User: The target is the protein Tlp homolog from Bacillota.

Target sequence: MKNKPDDRTNNVDRIQHNITNNIKNINLAEEMIKKTDDEKTKKTLIEKNKRRKNSLNSMKAEIKDEAIDKKNGYQ

Starting antibody Fv: VH: QVQLQESGPGLVKPSETLSLTCTVSGFSISGSFWHWVRQAPGKGLEWLGVIFNGGSAVYNTPFTSRLTISVDTSKNQFSLKLSSVTAADTAVYYCAREDLFYLDHWGQGTLVTVSS VL: EIVLTQSPDFQSVTPKEKVTITCRASQSVGLLLHWYQQKPDQSPKLLIKHASTLQSGIPSRFSGSGSGTDFTLTINSLEAEDAATYYCQQDQLSSSTFGQGTKLEIK

Structure prediction before any mutation:
Amino acid sequence: MKNKPDDRTNNVDRIQHNITNNIKNINLAEEMIKKTDDEKTKKTLIEKNKRRKNSLNSMKAEIKDEAIDKKNGYQ
Amino acid sequence: QVQLQESGPGLVKPSETLSLTCTVSGFSISGSFWHWVRQAPGKGLEWLGVIFNGGSAVYNTPFTSRLTISVDTSKNQFSLKLSSVTAADTAVYYCAREDLFYLDHWGQGTLVTVSS
Amino acid sequence: EIVLTQSPDFQSVTPKEKVTITCRASQSVGLLLHWYQQKPDQSPKLLIKHASTLQSGIPSRFSGSGSGTDFTLTINSLEAEDAATYYCQQDQLSSSTFGQGTKLEIK
């Protein structure tokens, strides 16, 4: 198995891709929440979306910390 | 139910430091990303920077030498200091909350005039 | 640094007609493109998030489309209260930018 060299550009690209996928899932779940009458299902979707939103905020924070580290010379 | 309110002096002399505070209610400041945006009279929106709790601020490139954004979690506030101001810094200043990369709540804005 | 260029800068529009505003990004922003409405002497208001998702409380006559570099805001049947300035915004990764704005007036 041949591995590509690992660098910070690759990490940012992976995080950006994950952000897009999570946004799609959040938006789909929000549409389902609007359509469902079942309170148990609605609660489950809301809790899943809360976790997705927390994950996106952590990804954004990680990317910004990496940008700050580059500016300050940390690796 | 989340509300943001800008406060600070409306008049600042050239070469001095513009200082504003955004007070947040209905939401903990440590739980989100917080932005400053300004708008010169008759002009468009200009992004200034963002801060997130536990991290440093990120600034729009033209402002990196003059702008400081900070957080006071005990007061649930974040602030802006812009040094060495000129007439070009006259604008309405907005604070805003970010959710998932978009700005969903904005303050009312406060006009700051830079004049002798 | 990502530049957002809106078109047109200004448009005078008849009520009930369809209005289309475009936003072009200098680099791909994926779905991280948002639309705001600003009426005179008011703060901006979020209309569309993530290119195409309507914010809660916004009338269904507003819609957004696009991904990557080319985005469109559509007002399907213009109302008098839609006279405002519209901004696109990207909030990618390390920075954010706004388009220059598109002012809509009613004929």
């Amino acid at each position: 198995m041949k591995n590509k060299p690992d660098d910070r550009t690759n990490n940012v690209d992976r995080i950006q891709h994950n952000i897009t996928n999570n946004i799609k899932n959040i938006n789909l779940a929000e549409e389902m929440i609007k359509k469902t009458d079942d309170e148990k299902t609605k609660k489950t979707l809301i809790e899943k979306n809360k976790r997705r939103k927390n994950s996106l905020n952590s990804m954004k924070a990680e990317i910004k910390d990496e940008a700050i580290d580059k500016k300050n010379g940390y690796q | 139910q989340v509300q943001l309110q800008e406060s600070g002096p409306g008049l600042v002399k050239p070469s001095e430091t513009l200082s504003l505070t955004c007070t947040v209610s209905g939401f903990s400041i440590s739980g989100s990303f917080w932005h400053w945006v300004r708008q010169a009279p008759g002009k468009g929106l200009e992004w200034l920077g963002v801060i997130f709790n536990g991290g440093s601020a990120v600034y729009n490139t033209p402002f990196t030498s003059r702008l400081t954004i900070s957080v006071d979690t005990s007061k649930n506030q974040f602030s802006l200091k812009l040094s060495s101001v000129t007439a070009a810094d006259t604008a309405v200043y907005y604070c805003a909350r970010e959710d998932l990369f978009y700005l969903d709540h904005w303050g009312q804005g406060t006009l700051v005039t830079v004049s002798s | 640094e990502i530049v957002l260029t809106q078109s047109p800068d200004f448009q005078s529009v008849t009520p009930k007609e369809k209005v289309t505003i475009t936003c072009r990004a200098s680099q791909s922003v994926g779905l991280l493109l948002h639309w705001y409405q600003q009426k005179p002497d008011q703060s901006p208001k979020l209309l569309i998030k993530h290119a195409s998702t309507l914010q809660s409380g916004i009338p269904s006559r507003f819609s957004g489309s696009g991904s990557g570099t080319d985005f469109t805001l559509t007002i399907n049947s213009l109302e008098a209260e839609d006279a405002a300035t519209y901004y696109c915004q990207q909030d990618q990764l390390s920075s954010s930018t706004f388009g220059q704005g598109t002012k809509l007036e009613i004929k």

Expert: All structures and binding outcomes here are computed predictions, not measurements.

User: Numbering each chain sequentially, with H: for heavy, L: for light and no prefix for the target, what does H:F33S do?

Expert: H:F33S is predicted to leave binding about the same, so the starting design stays. In CDR-H1, H:Phe33 rests against Asn57, Lys60 and Ala61, whereas serine only grazes Lys60. The binder shifts, and H:Val58 trades Lys64 and Ile68 for Lys71, which may offset some of the loss.

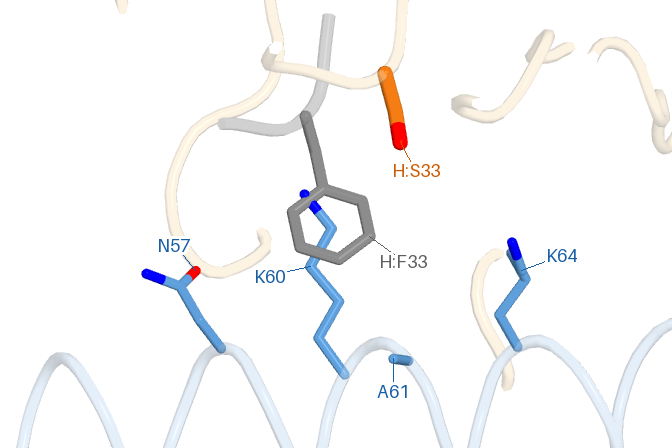
H:F33S near Asn57, Lys60, Ala61 and Lys64, with the old side chain gray, the new one orange and target residues blue. Each close-up shows one of several predicted models, with close polar atoms joined by dashes; the text follows the consensus of the predictions, so the two can differ.

User: What about H:L100W with L:L31F?

Expert: This mutant is predicted to weaken binding and is dropped. H:Leu100 in CDR-H3 contacts Lys53 and Leu56, while L:Leu31 in CDR-L1 meets Thr20 and Lys24. The larger rings may not fit, but the mutant cannot be placed reliably, so its contacts offer no explanation.

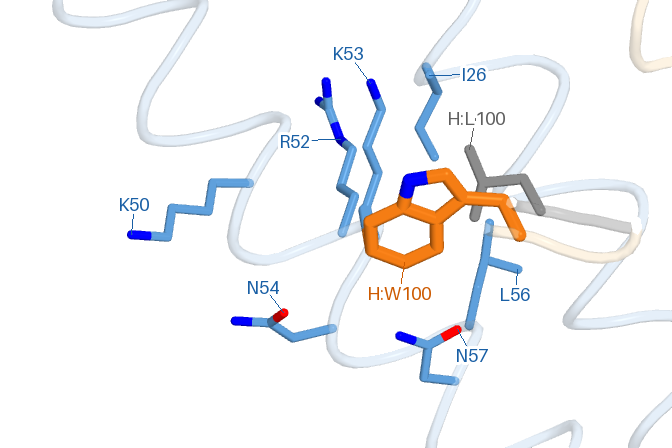
H:L100W among target residues including Ile26, Lys53 and Leu56.

User: And H:F33G with H:E98G?

Expert: The pair is expected to reduce affinity, so neither change is kept. Glycines remove both the H:Phe33 ring and the salt bridge from H:Glu98 in CDR-H3 to Lys60. Lost charge pairing and looser loops are plausible causes, though the binding arrangement is uncertain.

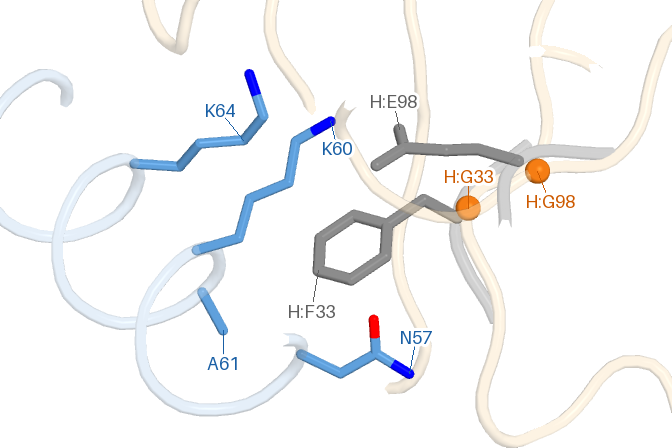
H:F33G and H:E98G laid onto the earlier design's pose, near Asn57, Lys60, Ala61 and Lys64.

User: How does H:D99E with L:G30H fare?

Expert: It is predicted to strengthen binding and becomes the best design so far. Neither original residue has a steady target contact. Now L:His30 in CDR-L1 lies against Gln16, and the longer H:Glu99 in CDR-H3 just reaches Lys53. Lys64 gains contacts with H:Ser56 and L:Ser94 but loses a backbone hydrogen bond with L:Leu93. Added reach may help, though neither change can be credited alone.

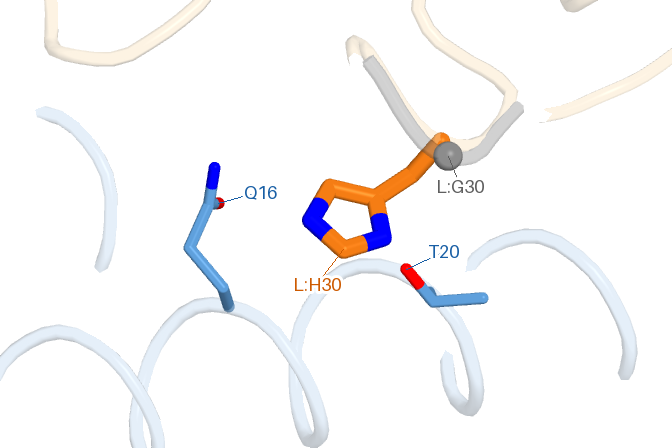
L:G30H beside Gln16 and Thr20.

User: What happens with H:L100M on top of that?

Expert: H:L100M is expected to enhance affinity and is carried forward. Leucine contacts Lys53 and Leu56, while methionine contacts Ile26 and Leu56. Its longer, flexible side chain probably suits the space between these hydrophobic residues.

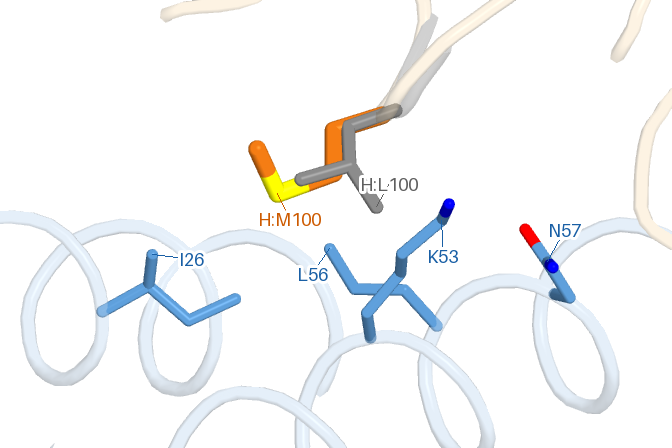
H:L100M with Ile26, Lys53, Leu56 and Asn57.

User: What about H:F52H with L:H30D?

Expert: Together they are predicted to impair binding and are set aside. H:Phe52 in CDR-H2 covers Lys60, Ala61 and Lys64, but the smaller, more polar histidine misses Lys60. L:Asp30 leaves Gln16 and only brushes Thr20. Hydrogen bonds from L:Gln92 to Gln16 and L:Thr53 to Asn27 also disappear, and extra packing by H:Phe33 apparently cannot compensate.

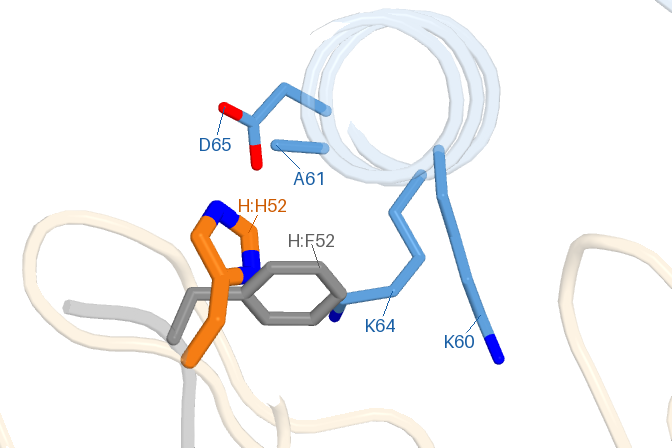
H:F52H beside Lys60, Ala61, Lys64 and Asp65.

User: And H:F33S combined with H:F52I?

Expert: This mutant is expected to reduce affinity, so the best design so far stands. H:Ser33 gives up Asn57 and most contact with Lys60, while H:Ile52 keeps the same partners as phenylalanine. H:F33S alone is about neutral in the starting design, so the cost may come from losing the ring at H:52, or both rings together.

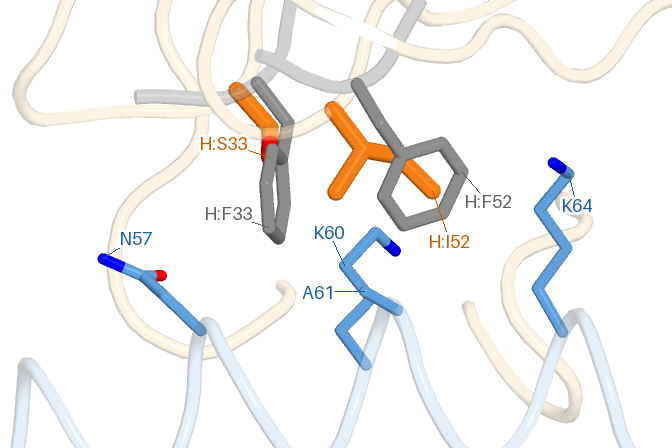
H:F52I and H:F33S near Asn57, Lys60, Ala61 and Lys64.

User: What does L:L32R do?

Expert: It is predicted to weaken binding, and leucine stays. L:Leu32 in CDR-L1 only skims Ile23, whereas arginine lies against Ile19 and Ile23 and hydrogen-bonds to Gln16. However, L:Gln92 loses its own bond to Gln16. That loss, or a charge beside two isoleucines, may outweigh the new contacts.

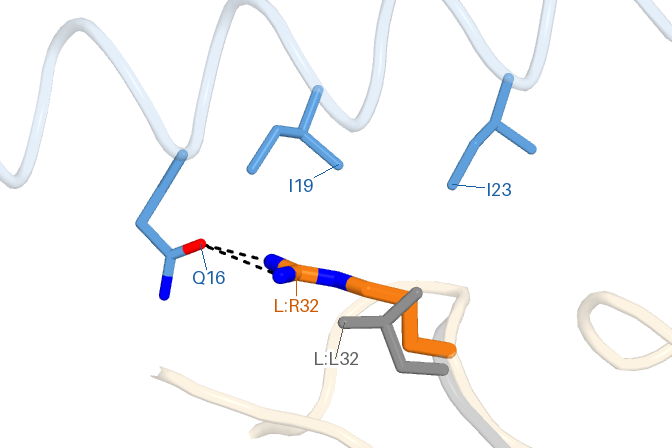
L:L32R with Gln16, Ile19 and Ile23.

User: How about H:V58K with L:T53V?

Expert: The pair is predicted to improve binding, and both changes join the best design so far. In CDR-H2, H:Lys58 contacts Lys64 just as valine does. In CDR-L2, L:Val53 replaces threonine's hydrogen bond to Asn27 with packing against it. These contacts do not readily explain the gain or show which change matters.

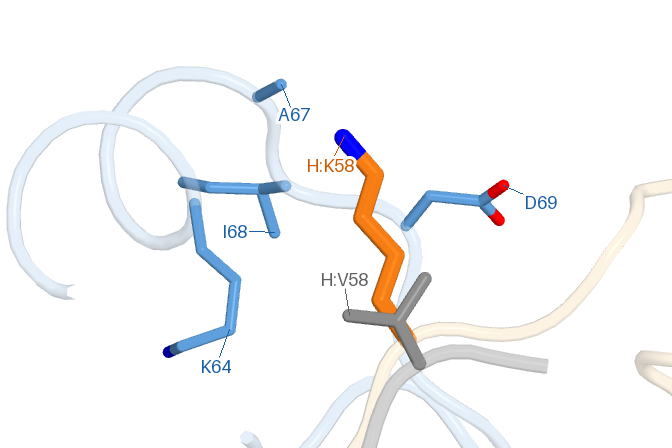
H:V58K near Lys64, Ala67, Ile68 and Asp69.

User: What is the effect of L:Q92D?

Expert: L:Q92D is predicted to weaken binding greatly and is dropped. L:Gln92 in CDR-L3 hydrogen-bonds to Gln16, but aspartate has no steady target contact. Nearby L:Ser94 also loses its packing against Lys60 and its hydrogen bond to that residue's backbone. The shorter, charged side chain seems unable to reach Gln16 and may unsettle the loop.

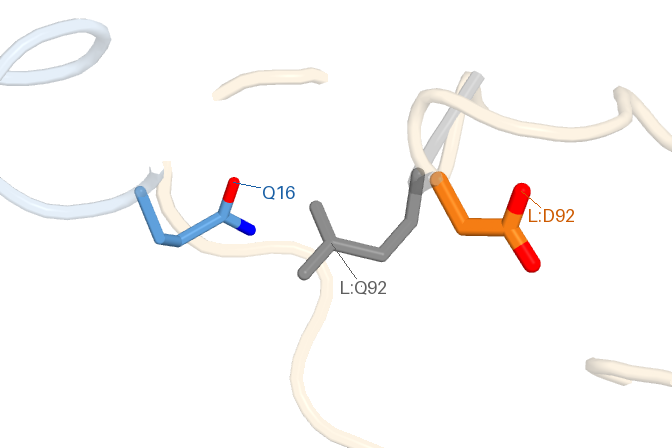
L:Q92D beside Gln16.

User: What if L:L32R and L:Q92D come together?

Expert: This mutant is expected to reduce affinity, though less severely than L:Q92D alone, and is not kept. The binder shifts, L:Asp92 has no steady partner, and L:Ser94 again lets go of Lys60. L:Arg32 hydrogen-bonds to Gln16 and L:Leu93 gains Ile19, which may partly compensate.

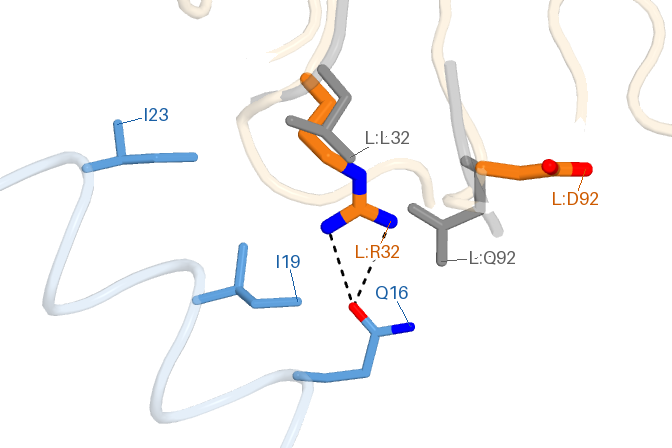
L:L32R and L:Q92D with Gln16, Ile19 and Ile23.

User: And L:Q92D with L:L93F?

Expert: These changes are predicted to impair binding severely, so both are discarded. L:Phe93 keeps leucine's contact with Ile63 and adds Gln16. Yet the L:Gln92 hydrogen bond is gone, the binder moves, and L:Ser94 loses both Lys60 and Lys64. A ring against Gln16 appears to be no substitute for those interactions.

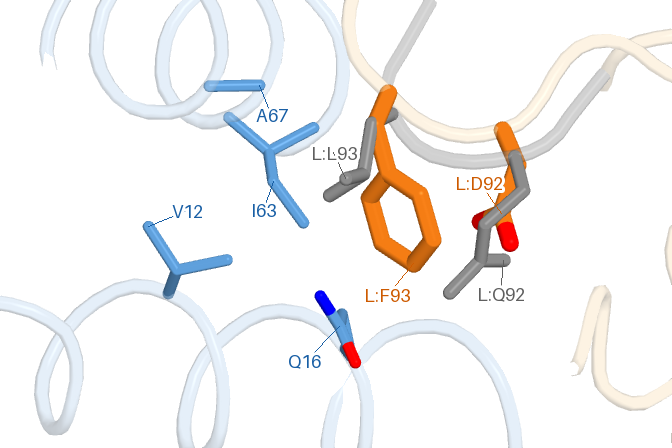
L:L93F and L:Q92D near Val12, Gln16, Ile63 and Ala67.

User: How does H:F52Y with H:M100L fare?

Expert: It is predicted to weaken binding, leaving the best design so far in place. H:Tyr52 holds Lys60 and Lys64 but loses Ala61, while H:Leu100 holds Ile26 and Lys53 but loses Leu56. This fits the earlier preference for methionine, although tyrosine's share cannot be separated.

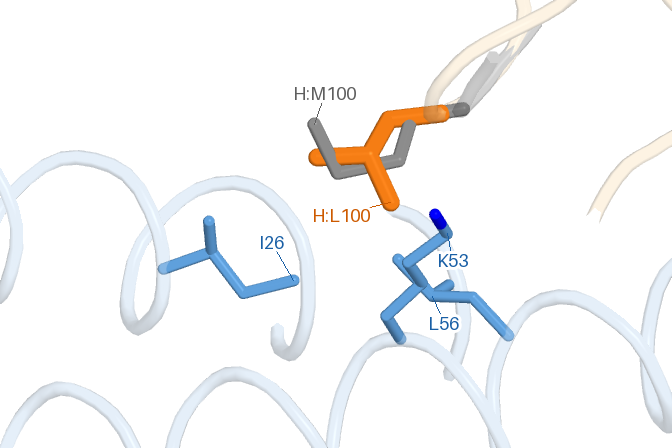
H:M100L with Ile26, Lys53 and Leu56.

User: What about H:G31D?

Expert: Affinity is expected to stay about the same, and the change is not adopted. Glycine and aspartate both only graze Asn57, suggesting that this CDR-H1 position lies at the rim of the interface.

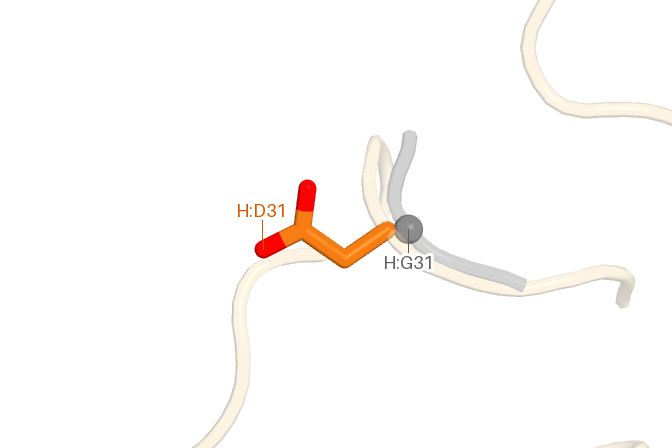
H:G31D, with no target residue close enough to be drawn.

User: And H:G31D together with L:Q92D?

Expert: The combination is expected to reduce affinity sharply and is dropped. H:Asp31 gains a backbone hydrogen bond with Asn57, but L:Asp92 loses Gln16, L:Ser94 loses Lys60, and H:Phe52 loses Ala61. Given how each change behaves alone, L:Q92D is the likely cause.

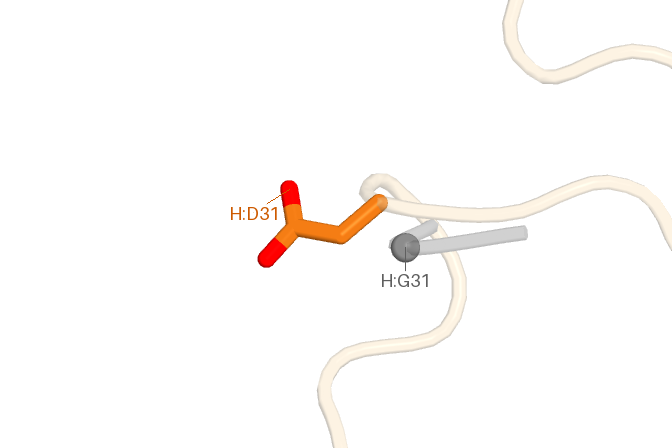
H:G31D in the double mutant, with no target residue near enough to be drawn.

User: Which design is best overall, and what does this target want from a binder?

Expert: The best design carries H:V58K, H:D99E, H:L100M, L:G30H and L:T53V. Together they are predicted to strengthen binding greatly over the start, with moderate confidence in the modelled interface.

Final sequence: VH: QVQLQESGPGLVKPSETLSLTCTVSGFSISGSFWHWVRQAPGKGLEWLGVIFNGGSAKYNTPFTSRLTISVDTSKNQFSLKLSSVTAADTAVYYCAREEMFYLDHWGQGTLVTVSS VL: EIVLTQSPDFQSVTPKEKVTITCRASQSVHLLLHWYQQKPDQSPKLLIKHASVLQSGIPSRFSGSGSGTDFTLTINSLEAEDAATYYCQQDQLSSSTFGQGTKLEIK

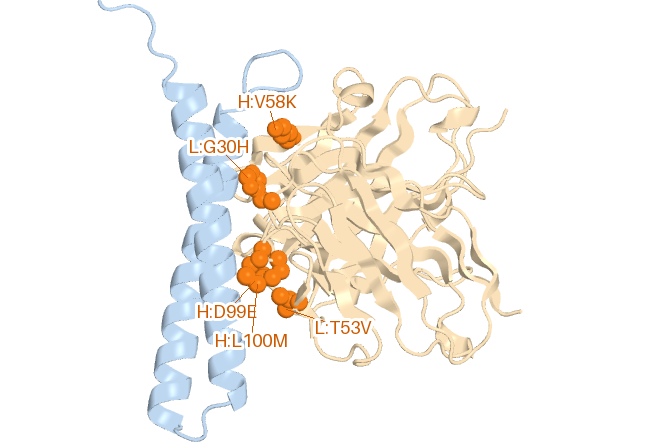
The whole final complex, with the target pale blue, the binder pale orange and side chains that differ from the start as orange spheres.

The predictions favor a binder that surrounds Lys60 with acidic and aromatic side chains. H:Glu98 and L:Asp91 pair with its charge, while H:Phe33, H:Phe52 and H:Phe101 pack against it. The target's hydrophobic residues take nonpolar partners: H:Phe101 at Ile19, Ile23 and Leu56, L:Leu93 at Ile63, and a flexible methionine, preferred over leucine, at H:100 between Ile26 and Leu56.

They also favor neutral hydrogen-bonding groups in CDR-L3, with L:Gln92 reaching Gln16 and L:Ser94 the backbone of Lys60. H:Glu99 with L:His30, and H:Lys58 with L:Val53, are supported only as pairs.

The clearest change to avoid is aspartate at L:92. The predictions also disfavor arginine at L:32, paired glycines at H:33 and H:98, and paired bulky rings at H:100 and L:31. Every mutant replacing H:Phe52 is predicted to bind more weakly, though each carries a second change. New contacts alone are a poor guide here, especially when they come at the cost of the hydrogen bond from L:Gln92 to Gln16.